# Reshaping a Small Binder Against a Bacterial Acetyltransferase

## The target and its site

The target is an acetyltransferase family protein from Bacillaceae, and the chain used here may be one domain of it. Enzymes of this family move an acetyl group from acetyl-CoA onto another molecule. Every structure and binding effect described here is computed; none has been measured.

Target sequence: MSTYVKNDFTISSNKNYLDVELIYNYLHDEAYWSKGIPLRLVEKSIQHSICFGVFAGDPKKEKSKQVGFGRIITDSSTFAYLADVFILNEFRGLGLGKLLVQTMINCPSIREVRRILLATKDAHGLYKQYDFQAVKDKNLFMEITEGYL

The binder is a 73-residue miniprotein.

Starting binder sequence: NDDDEEDEGEVEIRFNIDEMRKGFKERVKERGVEVPAGYDLDAPEFFPEPPDELLNELFREFVQEQIEEQLQQ

Computed backbone of the complex, before any changes:
Amino acid sequence: MSTYVKNDFTISSNKNYLDVELIYNYLHDEAYWSKGIPLRLVEKSIQHSICFGVFAGDPKKEKSKQVGFGRIITDSSTFAYLADVFILNEFRGLGLGKLLVQTMINCPSIREVRRILLATKDAHGLYKQYDFQAVKDKNLFMEITEGYL
Amino acid sequence: NDDDEEDEGEVEIRFNIDEMRKGFKERVKERGVEVPAGYDLDAPEFFPEPPDELLNELFREFVQEQIEEQLQQ
């Protein structure tokens, strides 16, 4: 049982604080966009991205718990893609998703990019609050897609 | 020796939900923004997708100030 009744939260880009097992379980089992993703691909994606953990309390202290995650794929200069954004179900409704997204788009490493892209099935309301909009010319983007095996 | 300024990319933002809610309520009062009937600033749902564009803009502005203050420290 958690003892962080103070409602203190930390959002950190330090990968050393990440609970990779928690992230993997969520992406593999819960997230509609990544269901079935192998652990090795989760680990590789973290290695090659800017990552944010959302923590109840201070992640430097032993009793902290990770409660959310977000990831940015970027060259830090022209383009950024937001991926794997989630807040654990039991911590939703506290505004943590808004705080995470706002922290991510204000990340110094992407201040100069001219396009931040994401894909979402059901969170358009959240992202519209932060100036995301549907791509005006859908023909600008093409894709090759595969499911996980 | 400008090659070693990698620390500018590290982000750590700390916040307390109760203090944020209290501060935001004060900001709403200061700005004179009308709270829509039936909307409760103390309800857990006021952060996710409030129905009022003006309240959302004010909340985003309020949060932006907190983030910017901490990024400069």

The site on the target has three parts. One is an exposed strand, Asp8 to Ser12, with Phe52 nearby. The second is a helix presenting Lys98, Leu99, Gln102, Thr103 and Asn106. The third is a set of loops and ends, including Asp58, Lys60, Gly93 to Gly95, and Gln129 to Asp131.

In the starting model, the binder lays its own strand, residues 11 to 16, along the target's strand, and its second helix, residues 56 to 71, against the target's helix. A middle loop, around residues 44 to 50, reaches toward the target's Gly93 to Lys98. Each mutant below is compared with the parent, the best design so far.

## The leading loop and the strand

Were the binder to take on G9F + E10K + E45I, the predicted result would be no clear change in binding. In the parent, the binder's Gly9 and Glu10 sit at the margin of the target's Ser13, and Glu45 sits at the margin of Gly93. Phe9 now packs against the target's Ile50 and Ser109, and Ile45 against Gly95, while Lys10 stays marginal. The contacts don't explain why this extra packing brings no benefit. The parent stays.

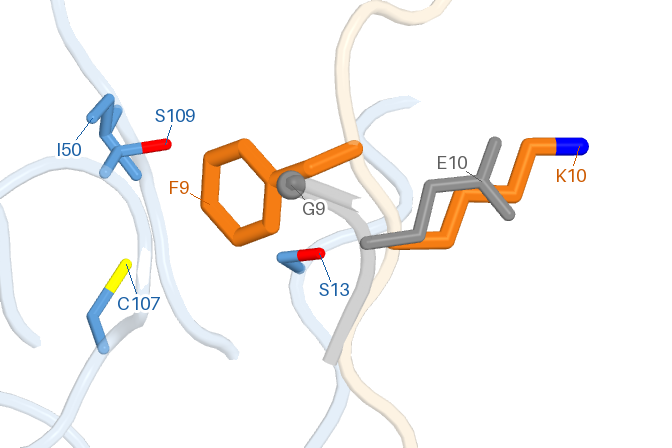
Close-up of G9F and E10K with the target's Ser13, Ile50, Cys107 and Ser109; old side chains are gray, new ones orange and target residues blue. Throughout, dashed lines are the polar contacts of just the one model drawn; the description keeps to bonds found in a majority of the models.

In the model, G9Y + N16R + I17N + P48T renders the binder far less sticky toward the target. The parent's Asn16 hydrogen-bonds to the target's Asp8 and to the backbone of Lys6, and Ile17 packs against Asn7 and Phe9. Gly9 and Pro48 lie at the edges. The mutant has no clear predicted placement, so its new contacts can't be read. Polar Asn17 probably suits the target's greasy Phe9 poorly, but four substitutions came together. The parent stays.

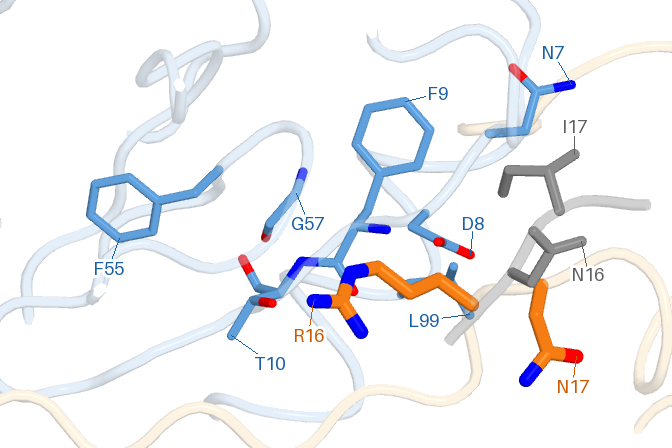
Close-up of I17N and N16R, with the mutant laid onto the earlier design's pose, beside the target's Asn7, Asp8, Phe9, Thr10, Phe55, Gly57 and Leu99.

## The strand, the middle loop and the second helix

F15M + F47S + N56H + Q64H vs. the parent: predicted weaker. On the strand, Met15 keeps the backbone pairing with the target's Phe9 and the packing on Leu99, but loses Ile11. In the middle loop, Phe47 had packed on the target's Gly95 and bonded through its backbone to Lys98; Ser47 holds neither. On the second helix, His56 still packs on Gln129, while His64 gives up hydrogen bonds to Gln102 and Asn106. These losses fit the drop, though the set can't show which matters most. The parent stays.

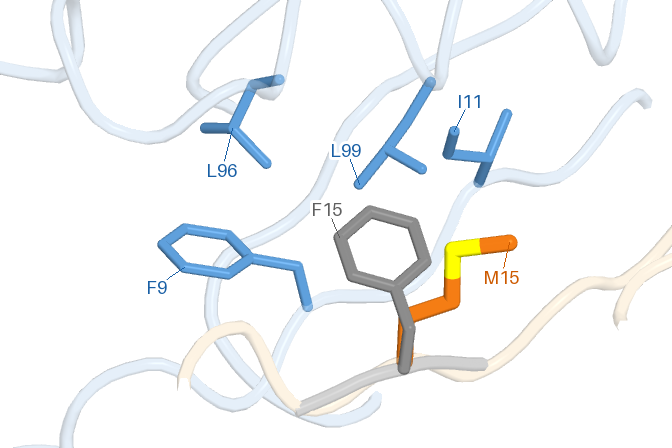
Close-up of F15M with the target's Phe9, Ile11, Leu96 and Leu99.

The binder bearing N16F + F47D + V63K is predicted to stick to the target worse than the parent. Asp47 gains a salt bridge with the target's Lys98, and Lys63 keeps Leu99 and adds a hydrogen bond to Tyr130, though it loses Gln102. Phe16 packs on the target's Asp8 but drops both of Asn16's hydrogen bonds. Elsewhere, the binder's Asp18 loses its bond to Asn7 and Phe59 its packing on Lys98. A likely cost is that phenylalanine's side chain can't hydrogen-bond to Asp8. The parent stays.

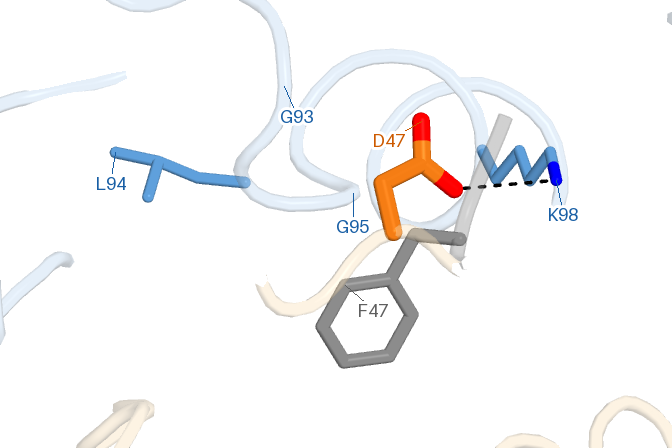
Close-up of F47D with the target's Gly93, Leu94, Gly95 and Lys98.

The V11H + R14Y + N16Y + P48D mutant's affinity for the target is estimated to be far lower than that of the parent. Val11 had paired with the target's Ser13 and packed on Phe52; His11 keeps one backbone bond to Ser13 and shifts its packing to Pro108. Tyr14 trades Arg14's salt bridge with Asp58 for a hydrogen bond. Tyr16 packs on Asp8 without Asn16's hydrogen bonds, and Asp48 packs on Gly93. The binder's Glu12 and Asp18 also lose their contacts with Thr10 and Asn7. Part of the cost may be that uncharged tyrosine can't balance Asp58 as arginine does. The parent stays.

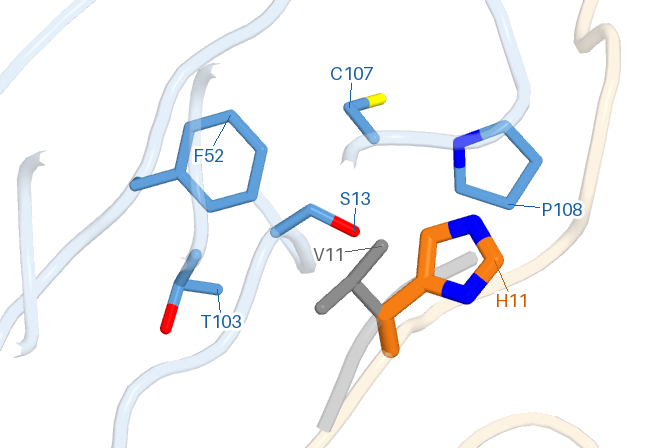
Close-up of V11H with the target's Ser13, Phe52, Thr103, Cys107 and Pro108.

After G9S + I13R + N16G + V63Y, the binder is expected to hold on to the target far more loosely than the parent does. In the parent, Ile13 pairs through its backbone with the target's Ile11, Asn16 bonds to Asp8 and Lys6, and Val63 packs on Leu99 and Gln102. Gly9 only skirts Ser13. The model finds no clear placement for the mutant. Glycine has no side chain to replace Asn16's hydrogen bonds, which probably hurts, but the other substitutions may matter as much. The parent stays.

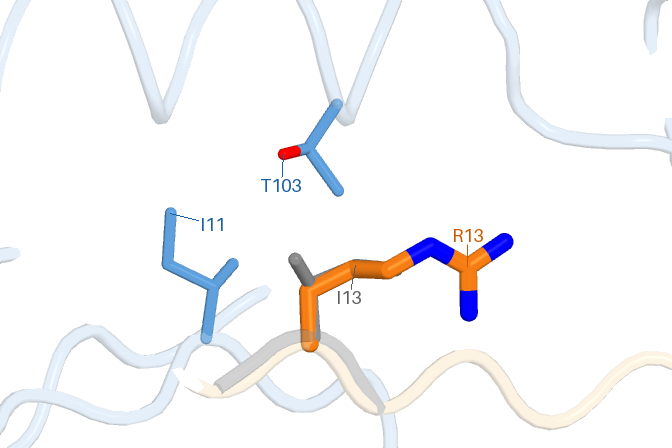
Close-up of I13R with the target's Ile11 and Thr103.

Were the binder to take on E8V + F15Q + P48Y + R60L, the predicted result would be a loss of binding. Gln15 keeps its backbone pairing and Leu99 but loses the target's Ile11. On the second helix, Leu60 packs on Gln129 and Tyr130 and keeps a backbone bond to Gln102, yet loses Arg60's salt bridge with Asp131 and its bond to the backbone of Gln129. Tyr48 reaches Asp122, and Val8 loses a marginal contact with Pro108. The binder's Ile67 and Leu71 gain packing on Leu99 and Asn106. Leucine has no charge to answer Asp131, a plausible part of the loss. The parent stays.

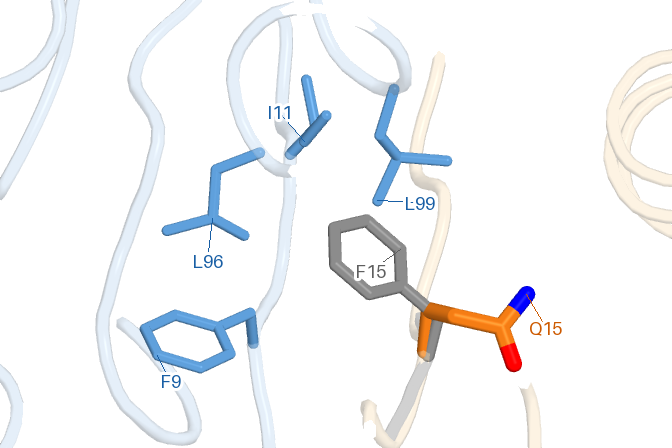
Close-up of F15Q with the target's Phe9, Ile11, Leu96 and Leu99.

## The start of the first helix

In the model, E10V + I17L + E45N renders the binder stickier toward the target. Leu17, at the start of the first helix, keeps Ile17's backbone pairing with the target's Asn7 and its packing on Asn7 and Phe9, and adds Leu94. Val10 now packs on Asn14, where Glu10 had only skirted Ser13. Asn45 stays marginal near Gly93. Greasy leucine against greasy Leu94 is a sensible match, though the gain belongs to the set. This mutant becomes the new parent.

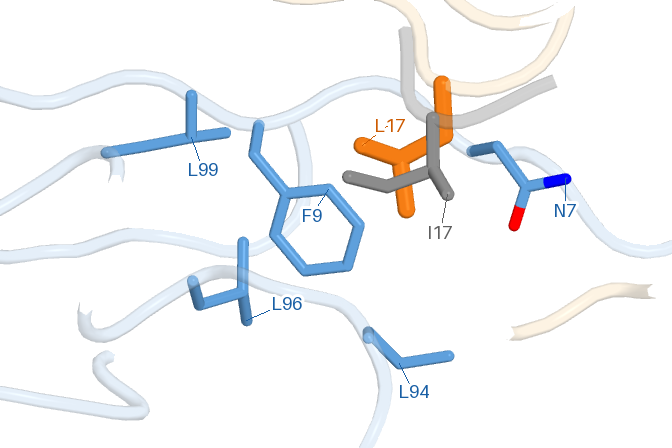
Close-up of I17L with the target's Asn7, Phe9, Leu94, Leu96 and Leu99.

D18Q + N56T + R60K + Q64H vs. the parent: predicted about equivalent. Gln18 loses Asp18's hydrogen bond to the target's Asn7. Thr56 packs on Gln129 in place of Asn56's hydrogen bond to Lys98. His64 keeps its bond to Asn106 but not the one to Gln102. Lys60 retains the salt bridge with Asp131, the bonds to Gln102 and Gln129, and the packing on Tyr130. Lysine carries the same positive charge as arginine, which probably helps the set hold level. The parent stays.

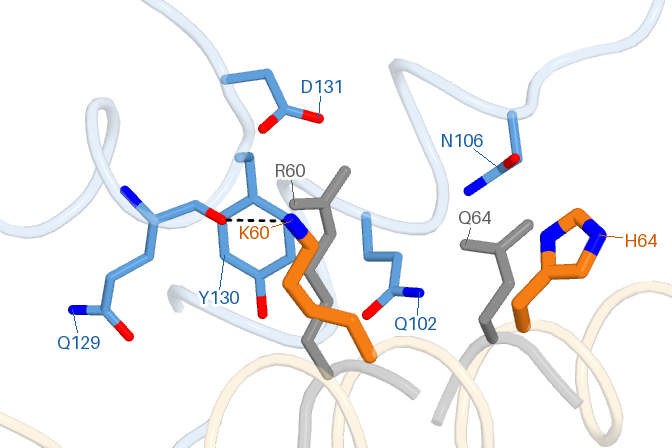
Close-up of R60K and Q64H with the target's Gln102, Asn106, Gln129, Tyr130 and Asp131.

## The middle loop and the strand

The binder bearing R27F + F47A + P48A + N56Q is predicted to stick to the target better than the parent. Phe47 had packed on the target's Leu94 and Gly95, while Pro48 bonded through its backbone to Lys98. Now Ala47 makes the backbone bond to Lys98 and Ala48 packs on Gly93. On the second helix, Gln56 packs on Gln129 instead of hydrogen-bonding to Lys98. Residue 27, on the first helix, has no steady target contact before or after. These are mostly trades, and they don't explain the gain. This mutant becomes the new parent.

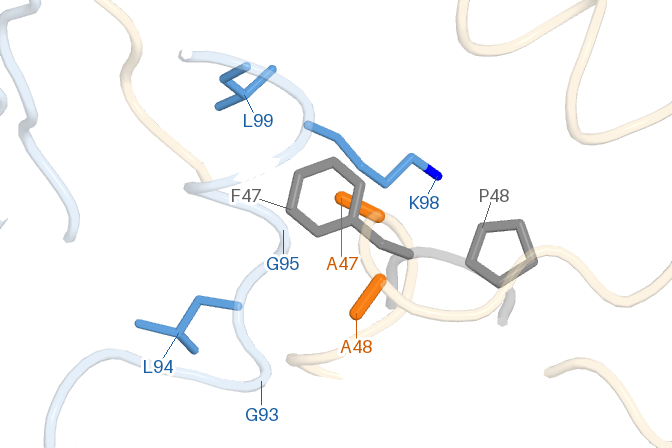
Close-up of F47A and P48A with the target's Gly93, Leu94, Gly95, Lys98 and Leu99.

The I13K + F15R + L17N + F59D mutant's affinity for the target is estimated to be far lower than that of the parent. In the parent, Ile13 packs on the target's Thr103, Phe15 on Ile11 and Leu99, Leu17 on Asn7, Phe9 and Leu94, and Phe59 on Lys98 and Leu99. The mutant has no clear predicted placement. Putting charged or polar groups against so greasy a surface is the likely reason, though no single substitution can be blamed. The parent stays.

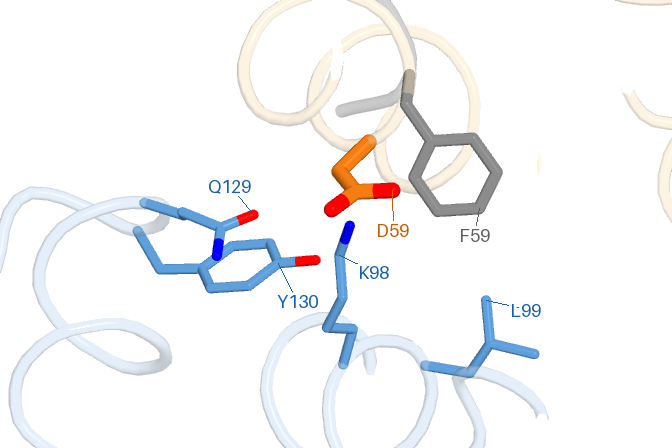
Close-up of F59D, with the mutant laid onto the earlier design's pose, beside the target's Lys98, Leu99, Gln129 and Tyr130.

After R14T + F15L + A48D, the binder is expected to hold on to the target more loosely than the parent does. Leu15 keeps Phe15's pairing with the target's Phe9 and its packing on Ile11 and Leu99. Asp48 even adds contacts with Gly95 and the backbone of Lys98. Thr14, however, only skirts Phe9 and Thr10, and the binder's Ile13 loses Thr103. Threonine has no charge to pair with Asp58, so the lost salt bridge is a likely contributor. The parent stays.

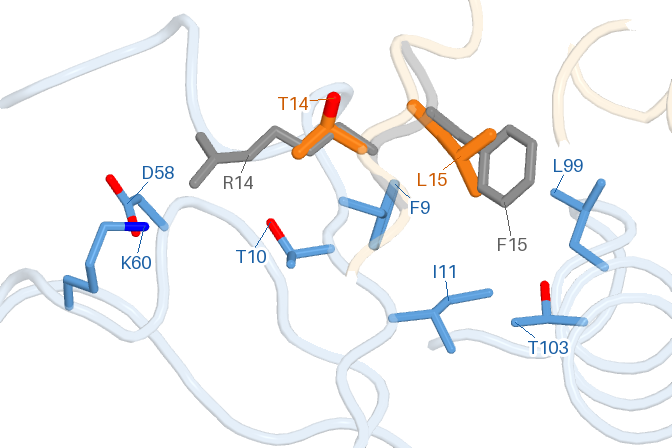
Close-up of F15L and R14T with the target's Phe9, Thr10, Ile11, Asp58, Lys60, Leu99 and Thr103.

Were the binder to take on A48S, the predicted result would be no clear change in binding. Ser48 keeps Ala48's packing on the target's Gly93, adds a side-chain hydrogen bond to that residue's backbone, and bonds through its own backbone to Lys98. This substitution stands alone, so the comparison is clean: the extra bonds bring no clear predicted benefit, and the contacts don't say why. The parent stays.

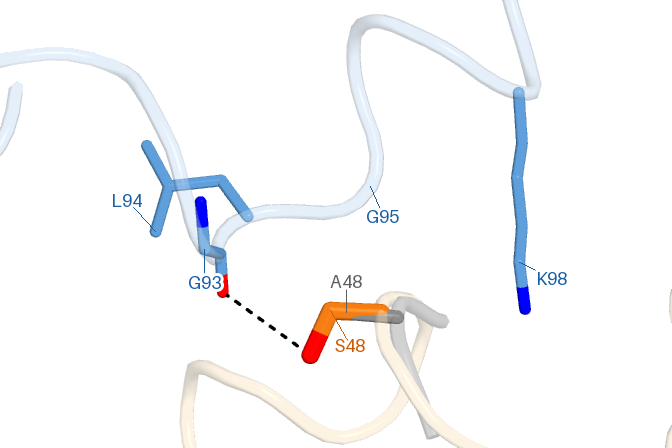
Close-up of A48S with the target's Gly93, Leu94, Gly95 and Lys98.

In the model, P50L renders the binder stickier toward the target. Leu50, at the end of the middle loop, sits as marginally near the target's Lys98 as Pro50 did. The one recorded gain is a backbone bond from the binder's Ala48 to Lys98. Since A48S gained the same bond without a clear benefit, that bond alone doesn't account for the improvement. The substitution was made by itself, so the gain is its own, even if the cause is unclear. This mutant becomes the new parent.

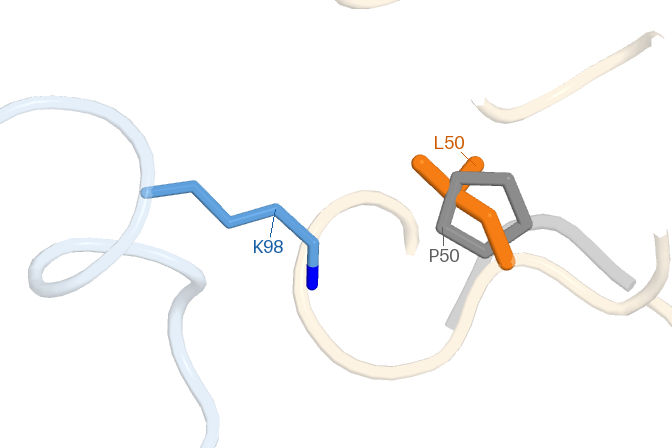
Close-up of P50L with the target's Lys98.

## The second helix

E6W + Q64L + I67V vs. the parent: predicted weaker. Gln64 had hydrogen-bonded to the target's Gln102 and Asn106, and Leu64 only skirts them. Val67 loses Ile67's packing on Gln102 and Thr103, and the binder's Phe59 loses Leu99. Trp6, in the leading loop, finds no steady contact, as with Glu6. Leucine's side chain can't form hydrogen bonds, which probably accounts for some of the loss. The parent stays.

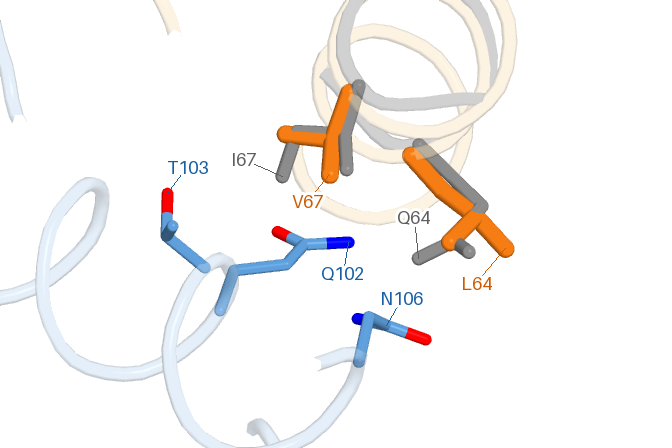
Close-up of I67V and Q64L with the target's Gln102, Thr103 and Asn106.

The binder bearing D18S + Q56M + I67V is predicted to stick to the target far worse than the parent. Met56 broadens its packing from the target's Gln129 to Lys98 and Tyr130 as well. Against that, Ser18 loses Asp18's hydrogen bond to Asn7, Leu17 loses its packing on the same residue, and Val67 again falls short of Gln102 and Thr103. Asn16 gains packing on Asn7. Valine is smaller than isoleucine, which may explain the thinner contact at 67, but the contacts don't fully explain so large a drop. The parent stays.

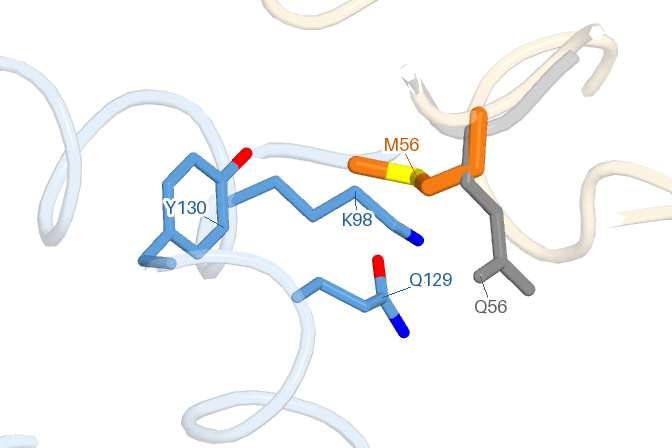
Close-up of Q56M with the target's Lys98, Gln129 and Tyr130.

## The outlying loop positions

The P44E mutant's affinity for the target is estimated to be close to that of the parent. Pro44, in the middle loop, had only skirted the target's Leu94, and Glu44 packs against it. A charged side chain probably gains little beside a greasy leucine. The parent stays.

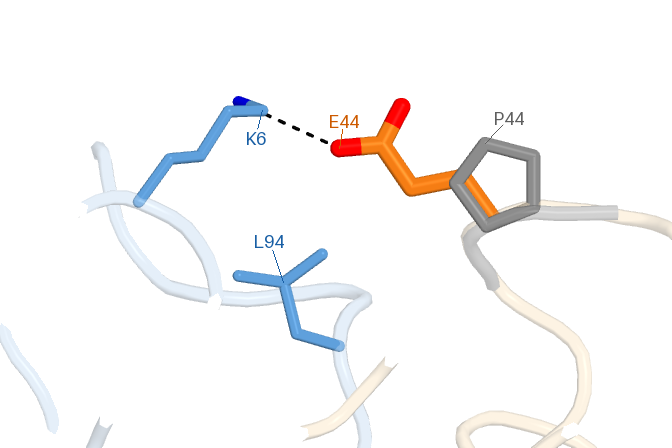
Close-up of P44E with the target's Lys6 and Leu94.

After D7P, the binder is expected to hold on to the target about as tightly as the parent does. Residue 7, in the leading loop, has no steady target contact with either side chain, which fits the flat result. The parent stays.

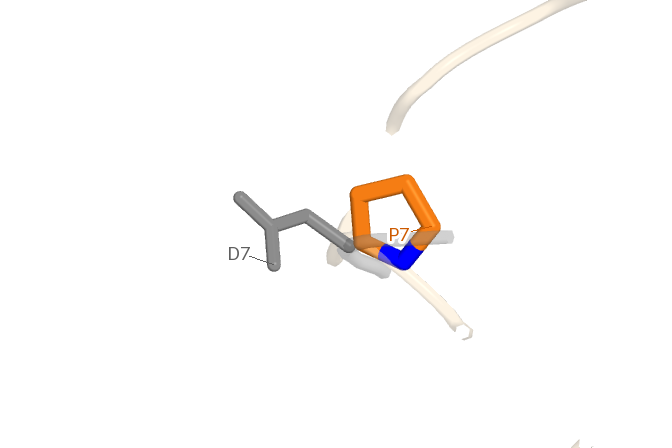
Close-up of D7P, where no target residue is close enough to be drawn.

## The complete design

The best design overall is the P50L mutant, which also carries E10V + I17L + E45N and R27F + F47A + P48A + N56Q. It is predicted to bind far better than the starting design.

Final binder sequence: NDDDEEDEGVVEIRFNLDEMRKGFKEFVKERGVEVPAGYDLDAPNFAAELPDELLQELFREFVQEQIEEQLQQ

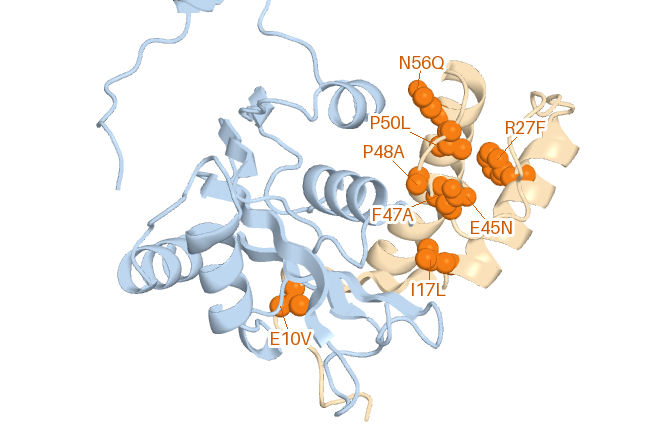
The whole final complex, with the target in pale blue, the binder in pale orange, and side chains that differ from the start as orange spheres.

## What this target wants from a binder

The predictions favor a greasy strand edge. Binder positions 13, 15 and 17 face the target's Ile11, Phe9, Leu99 and Leu94, and suit isoleucine, phenylalanine and leucine. Every set that put a polar or charged residue at one of them is predicted to lose binding.

Between them sit positions that need polar precision. Asn16 serves the target's Asp8 and Lys6, and all four replacements tried there came in weaker sets. Arg14 answers Asp58, and losing its charge went with weaker predictions both times.

On the second helix, the predictions favor keeping Phe59, Val63 and Ile67 as greasy packing, with a positive charge at 60 for Asp131. Lysine seems tolerated there, while leucine came in a weaker set. Gln64 is best kept: histidine gave mixed results and leucine came in a weaker set.

The middle loop seems to suit small residues at 47 and 48, and leucine at 50. Only the leucine was tested alone; the alanines arrived with other changes. Positions 7 and 44 tolerate the single substitutions tried.

What to avoid is charge against the greasy strand and helix, and lost hydrogen bonds at 16. New contacts alone are a poor guide, since several mutants gained them without any predicted benefit.